Scientist: The target is the Toprim domain of recombination protein RecR from Chloroflexus aurantiacus: TKICVVEEPLDVLAIERTGAYRGLYHVLHGHIAPLEGIYREDLKIEELLARVRSEPVQEVILATNPNTEGEATAFLLLRDLAPLGVRVTRPARGLP

The starting nanobody, numbered sequentially along its chain, is: EVQLLESGGGEVQPGGSLRLSCAASGFTFSKYMVHWYRQAPGKQREWVSTIFSDRFPLYASSVKGRFTISRDNAKNTLYLQMSSLRAEDTAVYYCAKEIMTGRDLTLDFYWGQGTLVTVKP

Co-folded model of the target and the binder:
């Protein structure tokens, strides 16, 4: 299966409306923002890792926003996901 | 050819400070995020810190508050200011730049030769 990781619930609706993705979602409910005091621990990252360990996940798509905070979030997710052996991808501009 | 050359390592007492440098060449330094990794004896290489092209920094939880990453894009140089050093910070420190093309993300990097930091007991 595939999991598309997004920052906010409304991002799910935006991707669904494209019709380009058929798969599961994981909503982080935020992004890394050190100047605002928002770090890895404030996001639903551990829940994502638990899903990847417990389900037959073939690919994780990092669809966080195409800005500095979204790239930072994607990089931290990659560091956590890569040891699990799952394929990790990142589409241009946050879309699968 | 991408080249990364670390310097500034040495021996220091617990609680001490060191500043590491990484001279970069072979790519447009200012356009890319660059990283510090470290490898303690007998362990796998681990991520320490990243700085983005706009100087936005990220840190591993084990070094947050003690290490400061910075970059000088005019000099193509990456820095790591280390303070409050502990025995567990003893490692070879590496500068890294991604080998990224396409949409697949991997942790494949160009690496420097490394610079040894020893925190004496």
């Amino acid at each position: 299966t595939k999991i598309c990781v997004v920052e906010e619930p409304l991002d799910v609706l935006a991707i669904e409306r494209t019709g380009a993705y058929r798969g599961l979602y994981h909503v982080l409910h935020g992004h890394i923002a050190p100047l605002e005091g928002i770090y890895r621990e404030d996001l639903k990252i551990e829940e994502l890792l638990a899903r990847v360990r417990s389900e037959p996940v073939q690919e994780v798509i990092l669809a966080t926003n195409p800005n500095t905070e979204g790239e930072a979030t994607a990089f931290l997710l990659l560091r956590d996901l890569a040891p699990l052996g799952v394929r990790v991808t990142r589409p241009a501009r946050g879309l699968p | 050819e991408v080249q990364l050359l670390e310097s500034g390592g040495g021996e220091v007492q617990p609680g001490g400070s060191l500043r590491l440098s990484c001279a970069a060449s072979g790519f447009t330094f200012s356009k890319y995020m660059v990283h510090w990794y470290r490898q303690a004896p007998g362990k796998q290489r681990e991520w320490v810190s990243t700085i983005f092209s706009d100087r936005f920094p990220l840190y591993a939880s084990s070094v947050k508050g003690r290490f400061t990453i910075s970059r000088d894009n005019a000099k193509n140089t990456l820095y790591l200011q280390m303070s409050s050093l502990r025995a567990e910070d003893t490692a070879v420190y590496y500068c890294a730049k991604e080998i990224m093309t396409g949409r697949d993300l991997t942790l494949d990097f160009y690496w420097g030769q490394g610079t040894l930091v020893t925190v004496k007991p």

Colleague: All the structures and binding outcomes here are computed predictions rather than measurements.

Scientist: How does the nanobody with F52W and F56N stack up against the start?

Colleague: Behind it in predicted binding. The binder's Phe52, in CDR2, rests on target Glu71 and Ala72, and its Phe56 on target Pro34, Thr68 and Ala72. The variant has no reliable pose, so its new contacts are unknown.

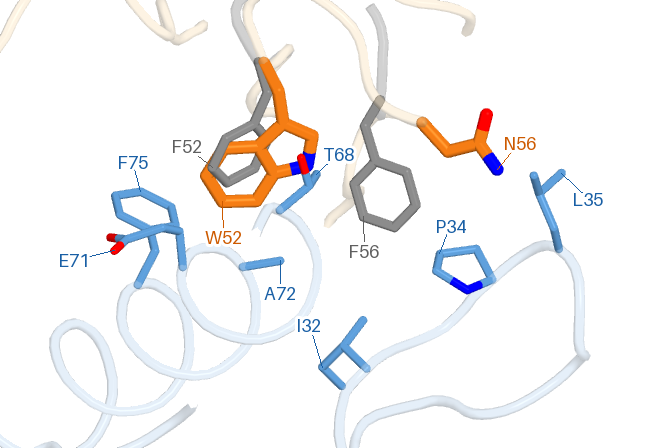
F52W and F56N overlaid on the earlier pose near target Pro34, Thr68, Glu71 and Ala72, with old side chains gray, new ones orange and target residues blue. Here and below, any dashes link polar atoms that lie close in one sampled model; only those that persist from model to model count as bonds in the text.

Scientist: Are F52R and D104F predicted to strengthen or weaken binding?

Colleague: To weaken it. The binder's Asp104, in CDR3, forms a salt bridge with target Arg87, which phenylalanine cannot do, while arginine puts a charge in place of the binder's Phe52 ring. Either could hurt, but the new geometry is uncertain.

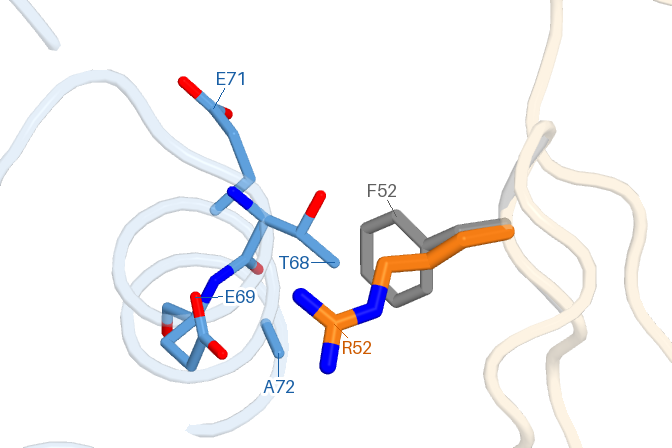
F52R overlaid on the earlier pose near target Thr68, Glu69, Glu71 and Ala72.

Scientist: Is the design with L58R and D104T predicted to bind more strongly?

Colleague: No, it is expected to bind more weakly, and its placement is unclear. The binder's Leu58, in CDR2, lies against target Ala72 and Leu76, a nonpolar patch that probably suits arginine poorly. Threonine also gives up the charge that pairs with target Arg87.

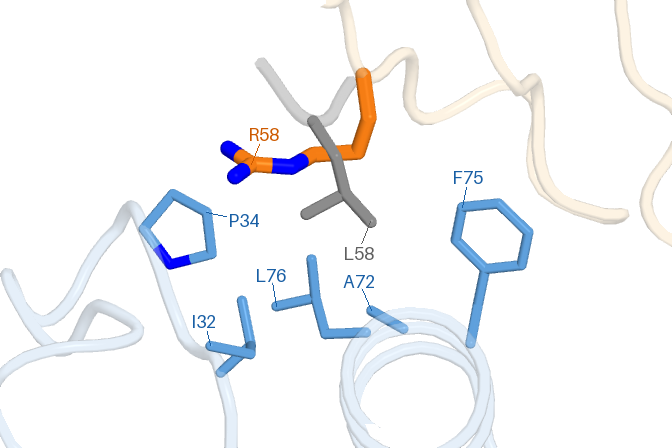
L58R beside target Ala72, Phe75 and Leu76.

Scientist: Does F56N alone outperform the running best?

Colleague: No, it is predicted to underperform, with no dependable pose. Small, polar asparagine presumably cannot cover target Pro34, Thr68 and Ala72 as the binder's Phe56 ring does.

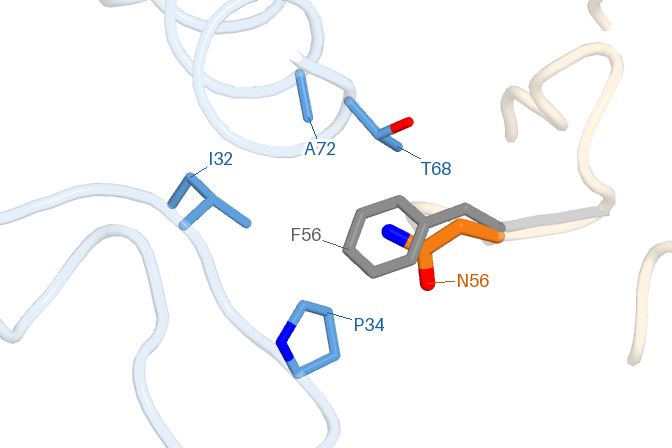
F56N overlaid on the earlier pose near target Pro34, Thr68 and Ala72.

Scientist: Do E98Y and L107D make the better binder?

Colleague: No, predicted worse. In the binder's CDR3, Glu98 has no lasting target contact, whereas Leu107 nestles against target Leu78, Arg79 and Ala82. Burying aspartate against that helix could be costly, though the variant cannot be placed reliably and tyrosine may contribute.

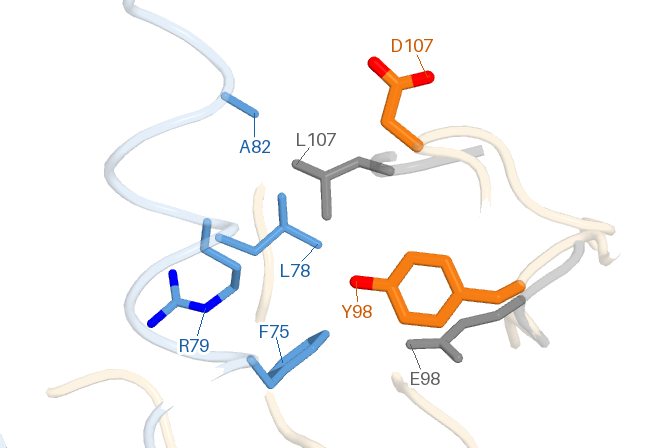
L107D and E98Y overlaid on the earlier pose near target Phe75, Leu78, Arg79 and Ala82.

Scientist: Is binding better after L105N, or not?

Colleague: Not. It's predicted to be worse. The binder's Leu105, in CDR3, touches target Leu78, Val88, Thr89 and Arg90, and its backbone hydrogen-bonds to that of Val88. Asparagine leaves the pose unresolved, suggesting that this site needs a hydrophobic side chain.

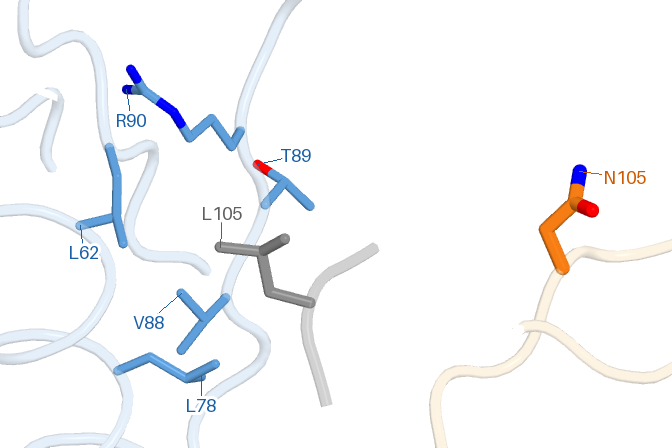
L105N overlaid on the earlier pose near target Leu78, Val88, Thr89 and Arg90.

Scientist: How does L105F stack up against the running best?

Colleague: Ahead of it in predicted binding, so it becomes the running best. The binder's Phe105 keeps leucine's contacts and also reaches target Leu62, Ala74 and Phe75, apparently filling a hydrophobic pocket more completely. Elsewhere, binder Phe52 now meets target Thr68, and binder Arg103 touches target Thr89 and forms a salt bridge with target Glu59.

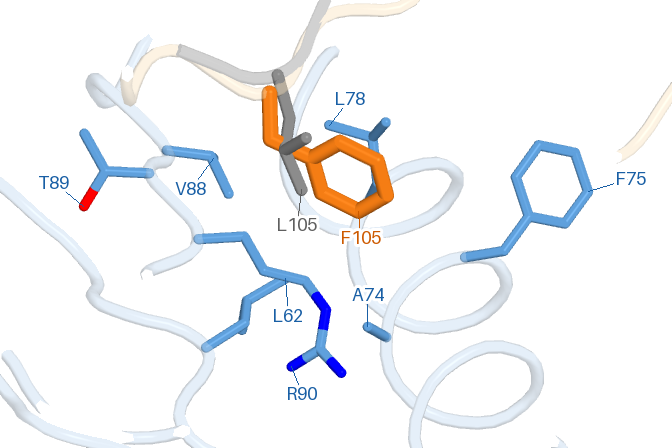
L105F among target Leu62, Ala74, Phe75, Leu78 and Val88.

Scientist: From there, do F52L and F56T strengthen or weaken binding?

Colleague: They are predicted to weaken it greatly, leaving no trustworthy pose. The binder loses both CDR2 rings around target Thr68 and Ala72. The F56N result makes threonine a suspect, but this design cannot separate the edits.

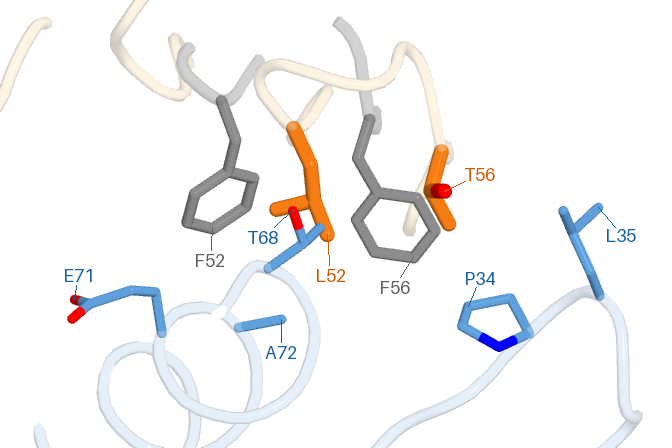
F52L and F56T beside target Pro34, Thr68, Glu71 and Ala72.

Scientist: Is the design with D54K, L58Y and D104N predicted to bind more strongly?

Colleague: No, predicted binding is far weaker. The binder's Asp54, in CDR2, hydrogen-bonds to target Thr68, and lysine may not preserve that. Tyrosine could crowd target Ala72 and Leu76, and asparagine cannot form a salt bridge with target Arg87. Without a settled pose, these remain guesses.

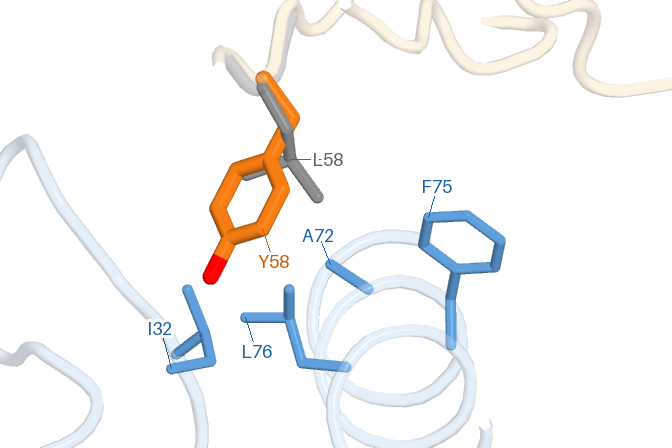
L58Y overlaid on the earlier pose near target Ala72, Phe75 and Leu76.

Scientist: Does the design with F105S and L107F outperform the running best?

Colleague: No, it is predicted to underperform badly, and its position on the target is uncertain. Serine probably empties the pocket that binder Phe105 fills, and a ring replacing binder Leu107 does not make up for it.

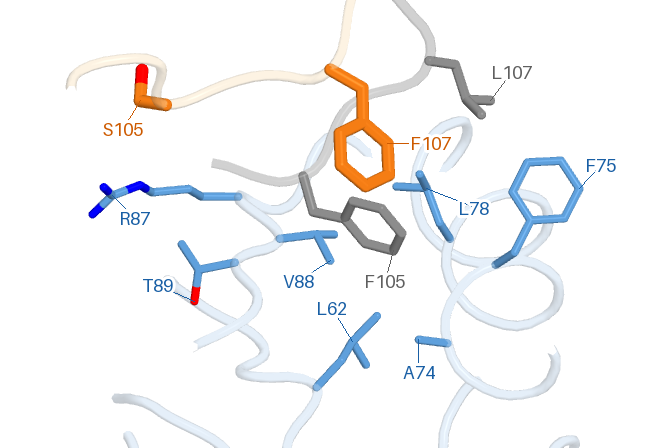
F105S and L107F overlaid on the earlier pose near target Leu62, Ala74, Phe75 and Leu78.

Scientist: Do F52L, R103D and D104E make the better binder?

Colleague: Yes, predicted better, and all three carry forward. The binder's Leu52 retains the contacts with target Thr68, Glu71 and Ala72. Its Asp103, in CDR3, loses the salt bridge to target Glu59 but keeps a backbone hydrogen bond with target Arg90 and removes a positive charge near target Arg87. Binder Glu104 keeps the salt bridge to that arginine and now also lies against it, while binder Thr50 gains contact with target Phe75. Better charge matching is plausible, though no edit is isolated.

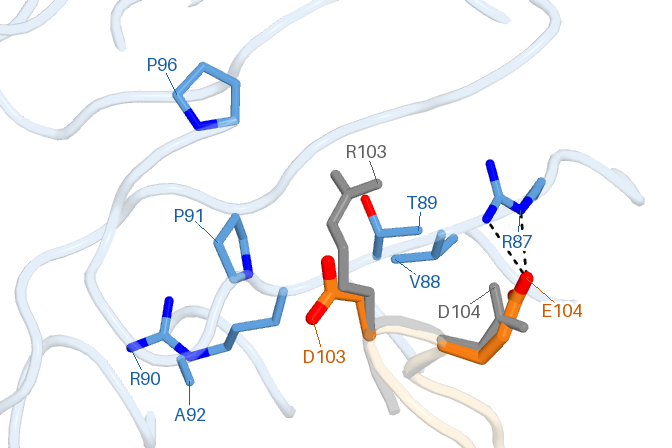
R103D and D104E beside target Arg87, Thr89 and Arg90.

Scientist: Is binding better after D103R, F105L and D108E, or not?

Colleague: Not. It's computed to be much worse. The backbone hydrogen bonds survive, but binder Leu105 rests only on target Leu78 and Arg90, and binder Arg103 loses touch with target Thr89. Binder position 108 has no stable contact either way. An underfilled pocket would fit the earlier gain from L105F, though the other edits may matter.

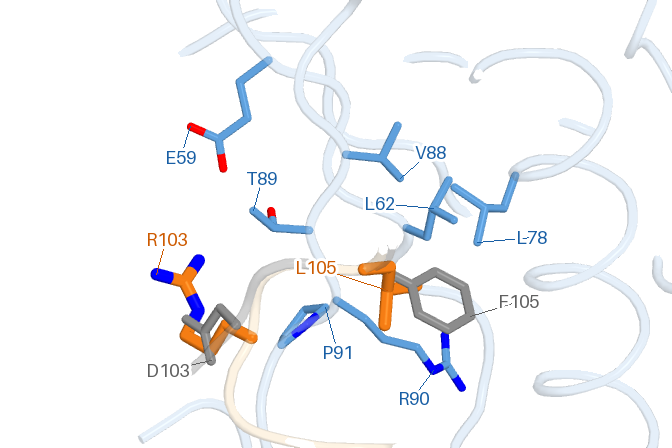
F105L and D103R near target Glu59, Leu62, Leu78 and Arg90.

Scientist: How does F105S alone stack up against the running best?

Colleague: Far behind it in predicted binding, with no convincing pose. Serine could in principle make the same backbone hydrogen bond to target Val88, so the loss probably comes from removing the ring.

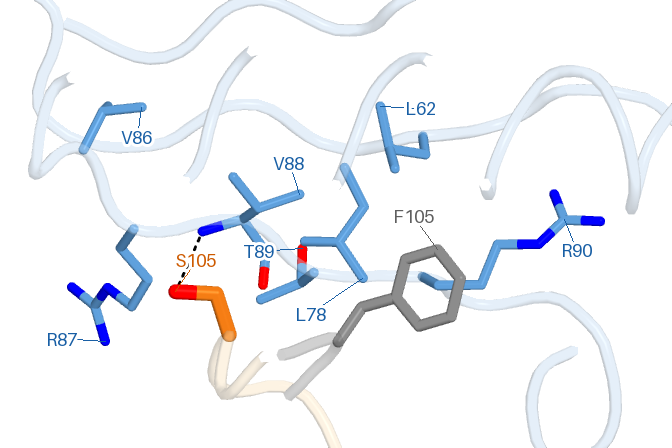
F105S near target Leu62, Leu78 and Val88.

Scientist: Do T50I, F105H and L107I strengthen or weaken binding?

Colleague: They are predicted to weaken it sharply, and the new contacts cannot be assigned. Histidine is aromatic but smaller and more polar than phenylalanine, so it may suit the pocket poorly. The isoleucines could also disturb the fit of binder position 50 on target Phe75 and position 107 on the same helix.

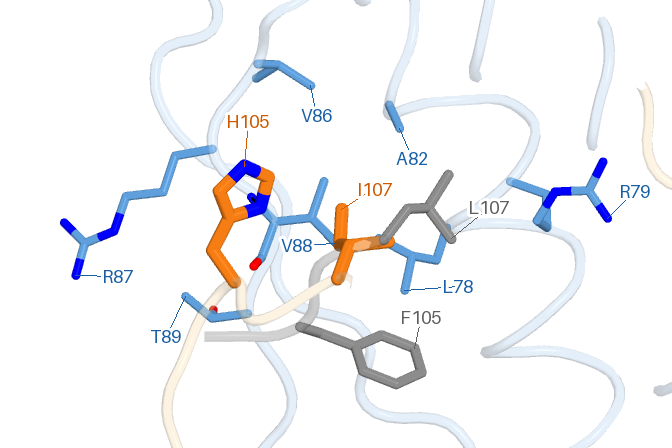
F105H and L107I near target Leu78, Arg79, Ala82 and Val88.

Scientist: Is the design with F56L, D103Y and F105E predicted to bind more strongly?

Colleague: No, it is expected to bind much more weakly, with no clear pose. Glutamate would bring a charge into the hydrophobic pocket, a likely penalty. The binder also loses its ring on target Pro34 and its acidic side chain by target Thr89, so the cause may be shared.

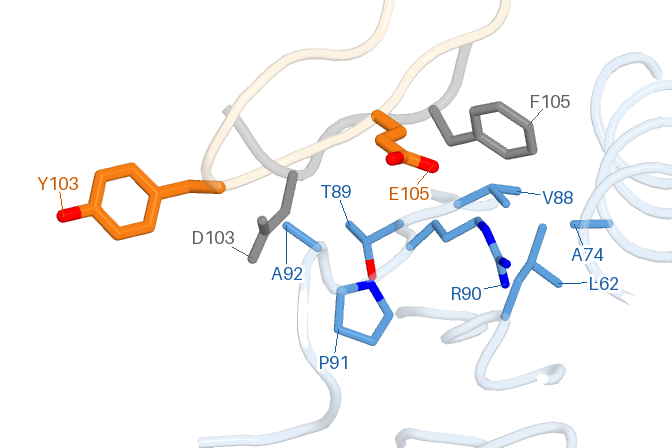
F105E and D103Y near target Leu62, Ala74, Thr89 and Arg90.

Scientist: Does the design with H35V and L52Y outperform the running best?

Colleague: No, it is predicted to underperform by a wide margin. The binder's His35, in CDR1, touches target Phe75, and valine loses that contact. Binder Tyr52 keeps target Glu71 and Ala72 but leaves Thr68, to which binder Asp54 also loses its hydrogen bond. Binder Phe56 picks up target Ala33 and Glu69, so CDR2 may be shifting.

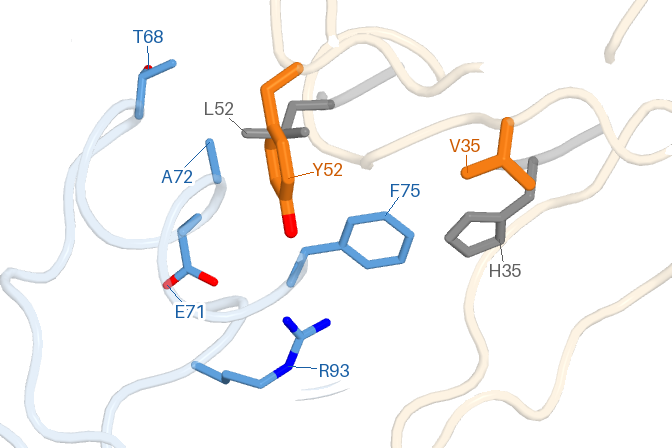
L52Y and H35V beside target Thr68, Glu71, Ala72 and Phe75.

Scientist: Do L52M and L107Y make the better binder?

Colleague: No, predicted far worse. Binder Met52 still meets target Thr68, Glu71 and Ala72, and binder Tyr107 still meets target Leu78, Arg79 and Ala82. The contacts do not explain the drop.

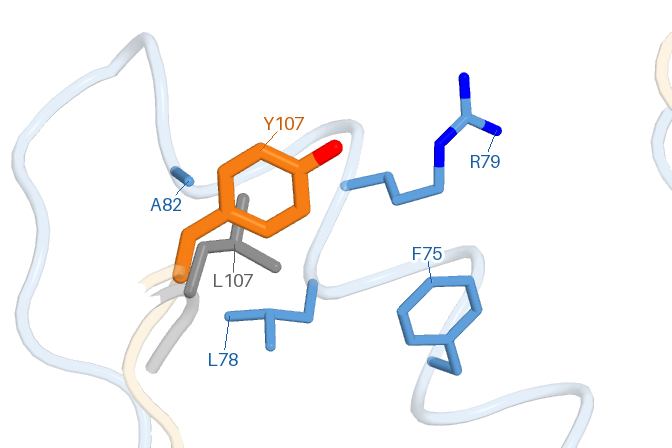
L107Y beside target Phe75, Leu78, Arg79 and Ala82.

Scientist: Is binding better after M100R and F109Y, or not?

Colleague: Predicted better, yes, and both edits are kept. Neither original CDR3 residue contacts the target consistently, nor does the new Arg100. Binder Tyr109 just grazes target Phe75, which binder Leu58 now also touches. These small changes leave the reason unclear.

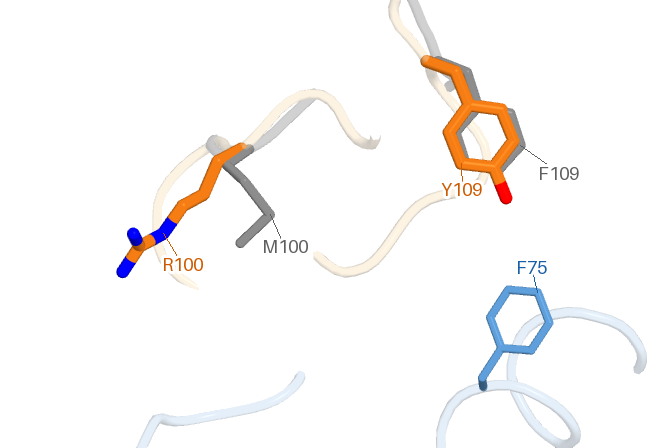
F109Y and M100R shown with target Phe75.

Scientist: Which design is best overall?

Colleague: The one carrying F52L, M100R, R103D, D104E, L105F and F109Y. It is predicted to bind far better than the start, with a confidently modelled interface: EVQLLESGGGEVQPGGSLRLSCAASGFTFSKYMVHWYRQAPGKQREWVSTILSDRFPLYASSVKGRFTISRDNAKNTLYLQMSSLRAEDTAVYYCAKEIRTGDEFTLDYYWGQGTLVTVKP

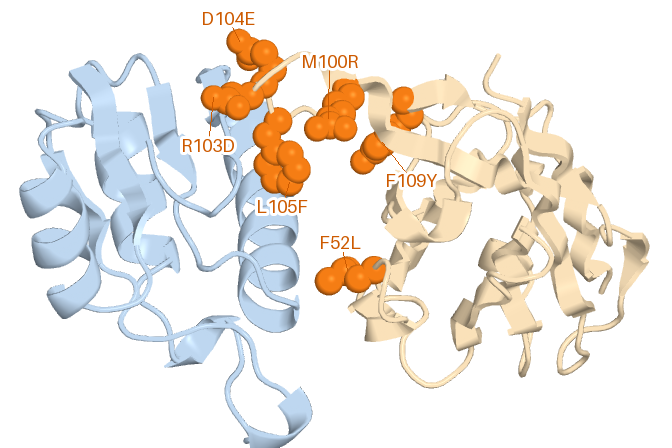
The whole final complex, with the target pale blue, the binder pale orange and side chains that differ from the start as orange spheres.

Scientist: What does this target want from a binder?

Colleague: Most clearly, the predictions favor phenylalanine at binder position 105, filling the pocket around target Leu62, Ala74, Phe75 and Leu78 while its backbone pairs with target Val88. Leucine does less well, and small polar residues do poorly. They also favor keeping binder Phe56 over target Pro34, Thr68 and Ala72.

The other preferences come from combined edits and are less certain. Acidic residues at binder positions 103 and 104 appear to suit the target's stretch from Arg87 to Arg90. Along the target helix, the favored design has leucines at 52, 58 and 107 and Asp54 hydrogen-bonding to target Thr68, while its Met33, His35, Trp47 and Thr50 gather around target Phe75. Its Arg100 and Tyr109 are favored as a pair despite little direct contact.

The predictions argue against putting polar or charged side chains at the hydrophobic positions, swapping those leucines for bulky aromatics, or giving up the salt bridge to target Arg87.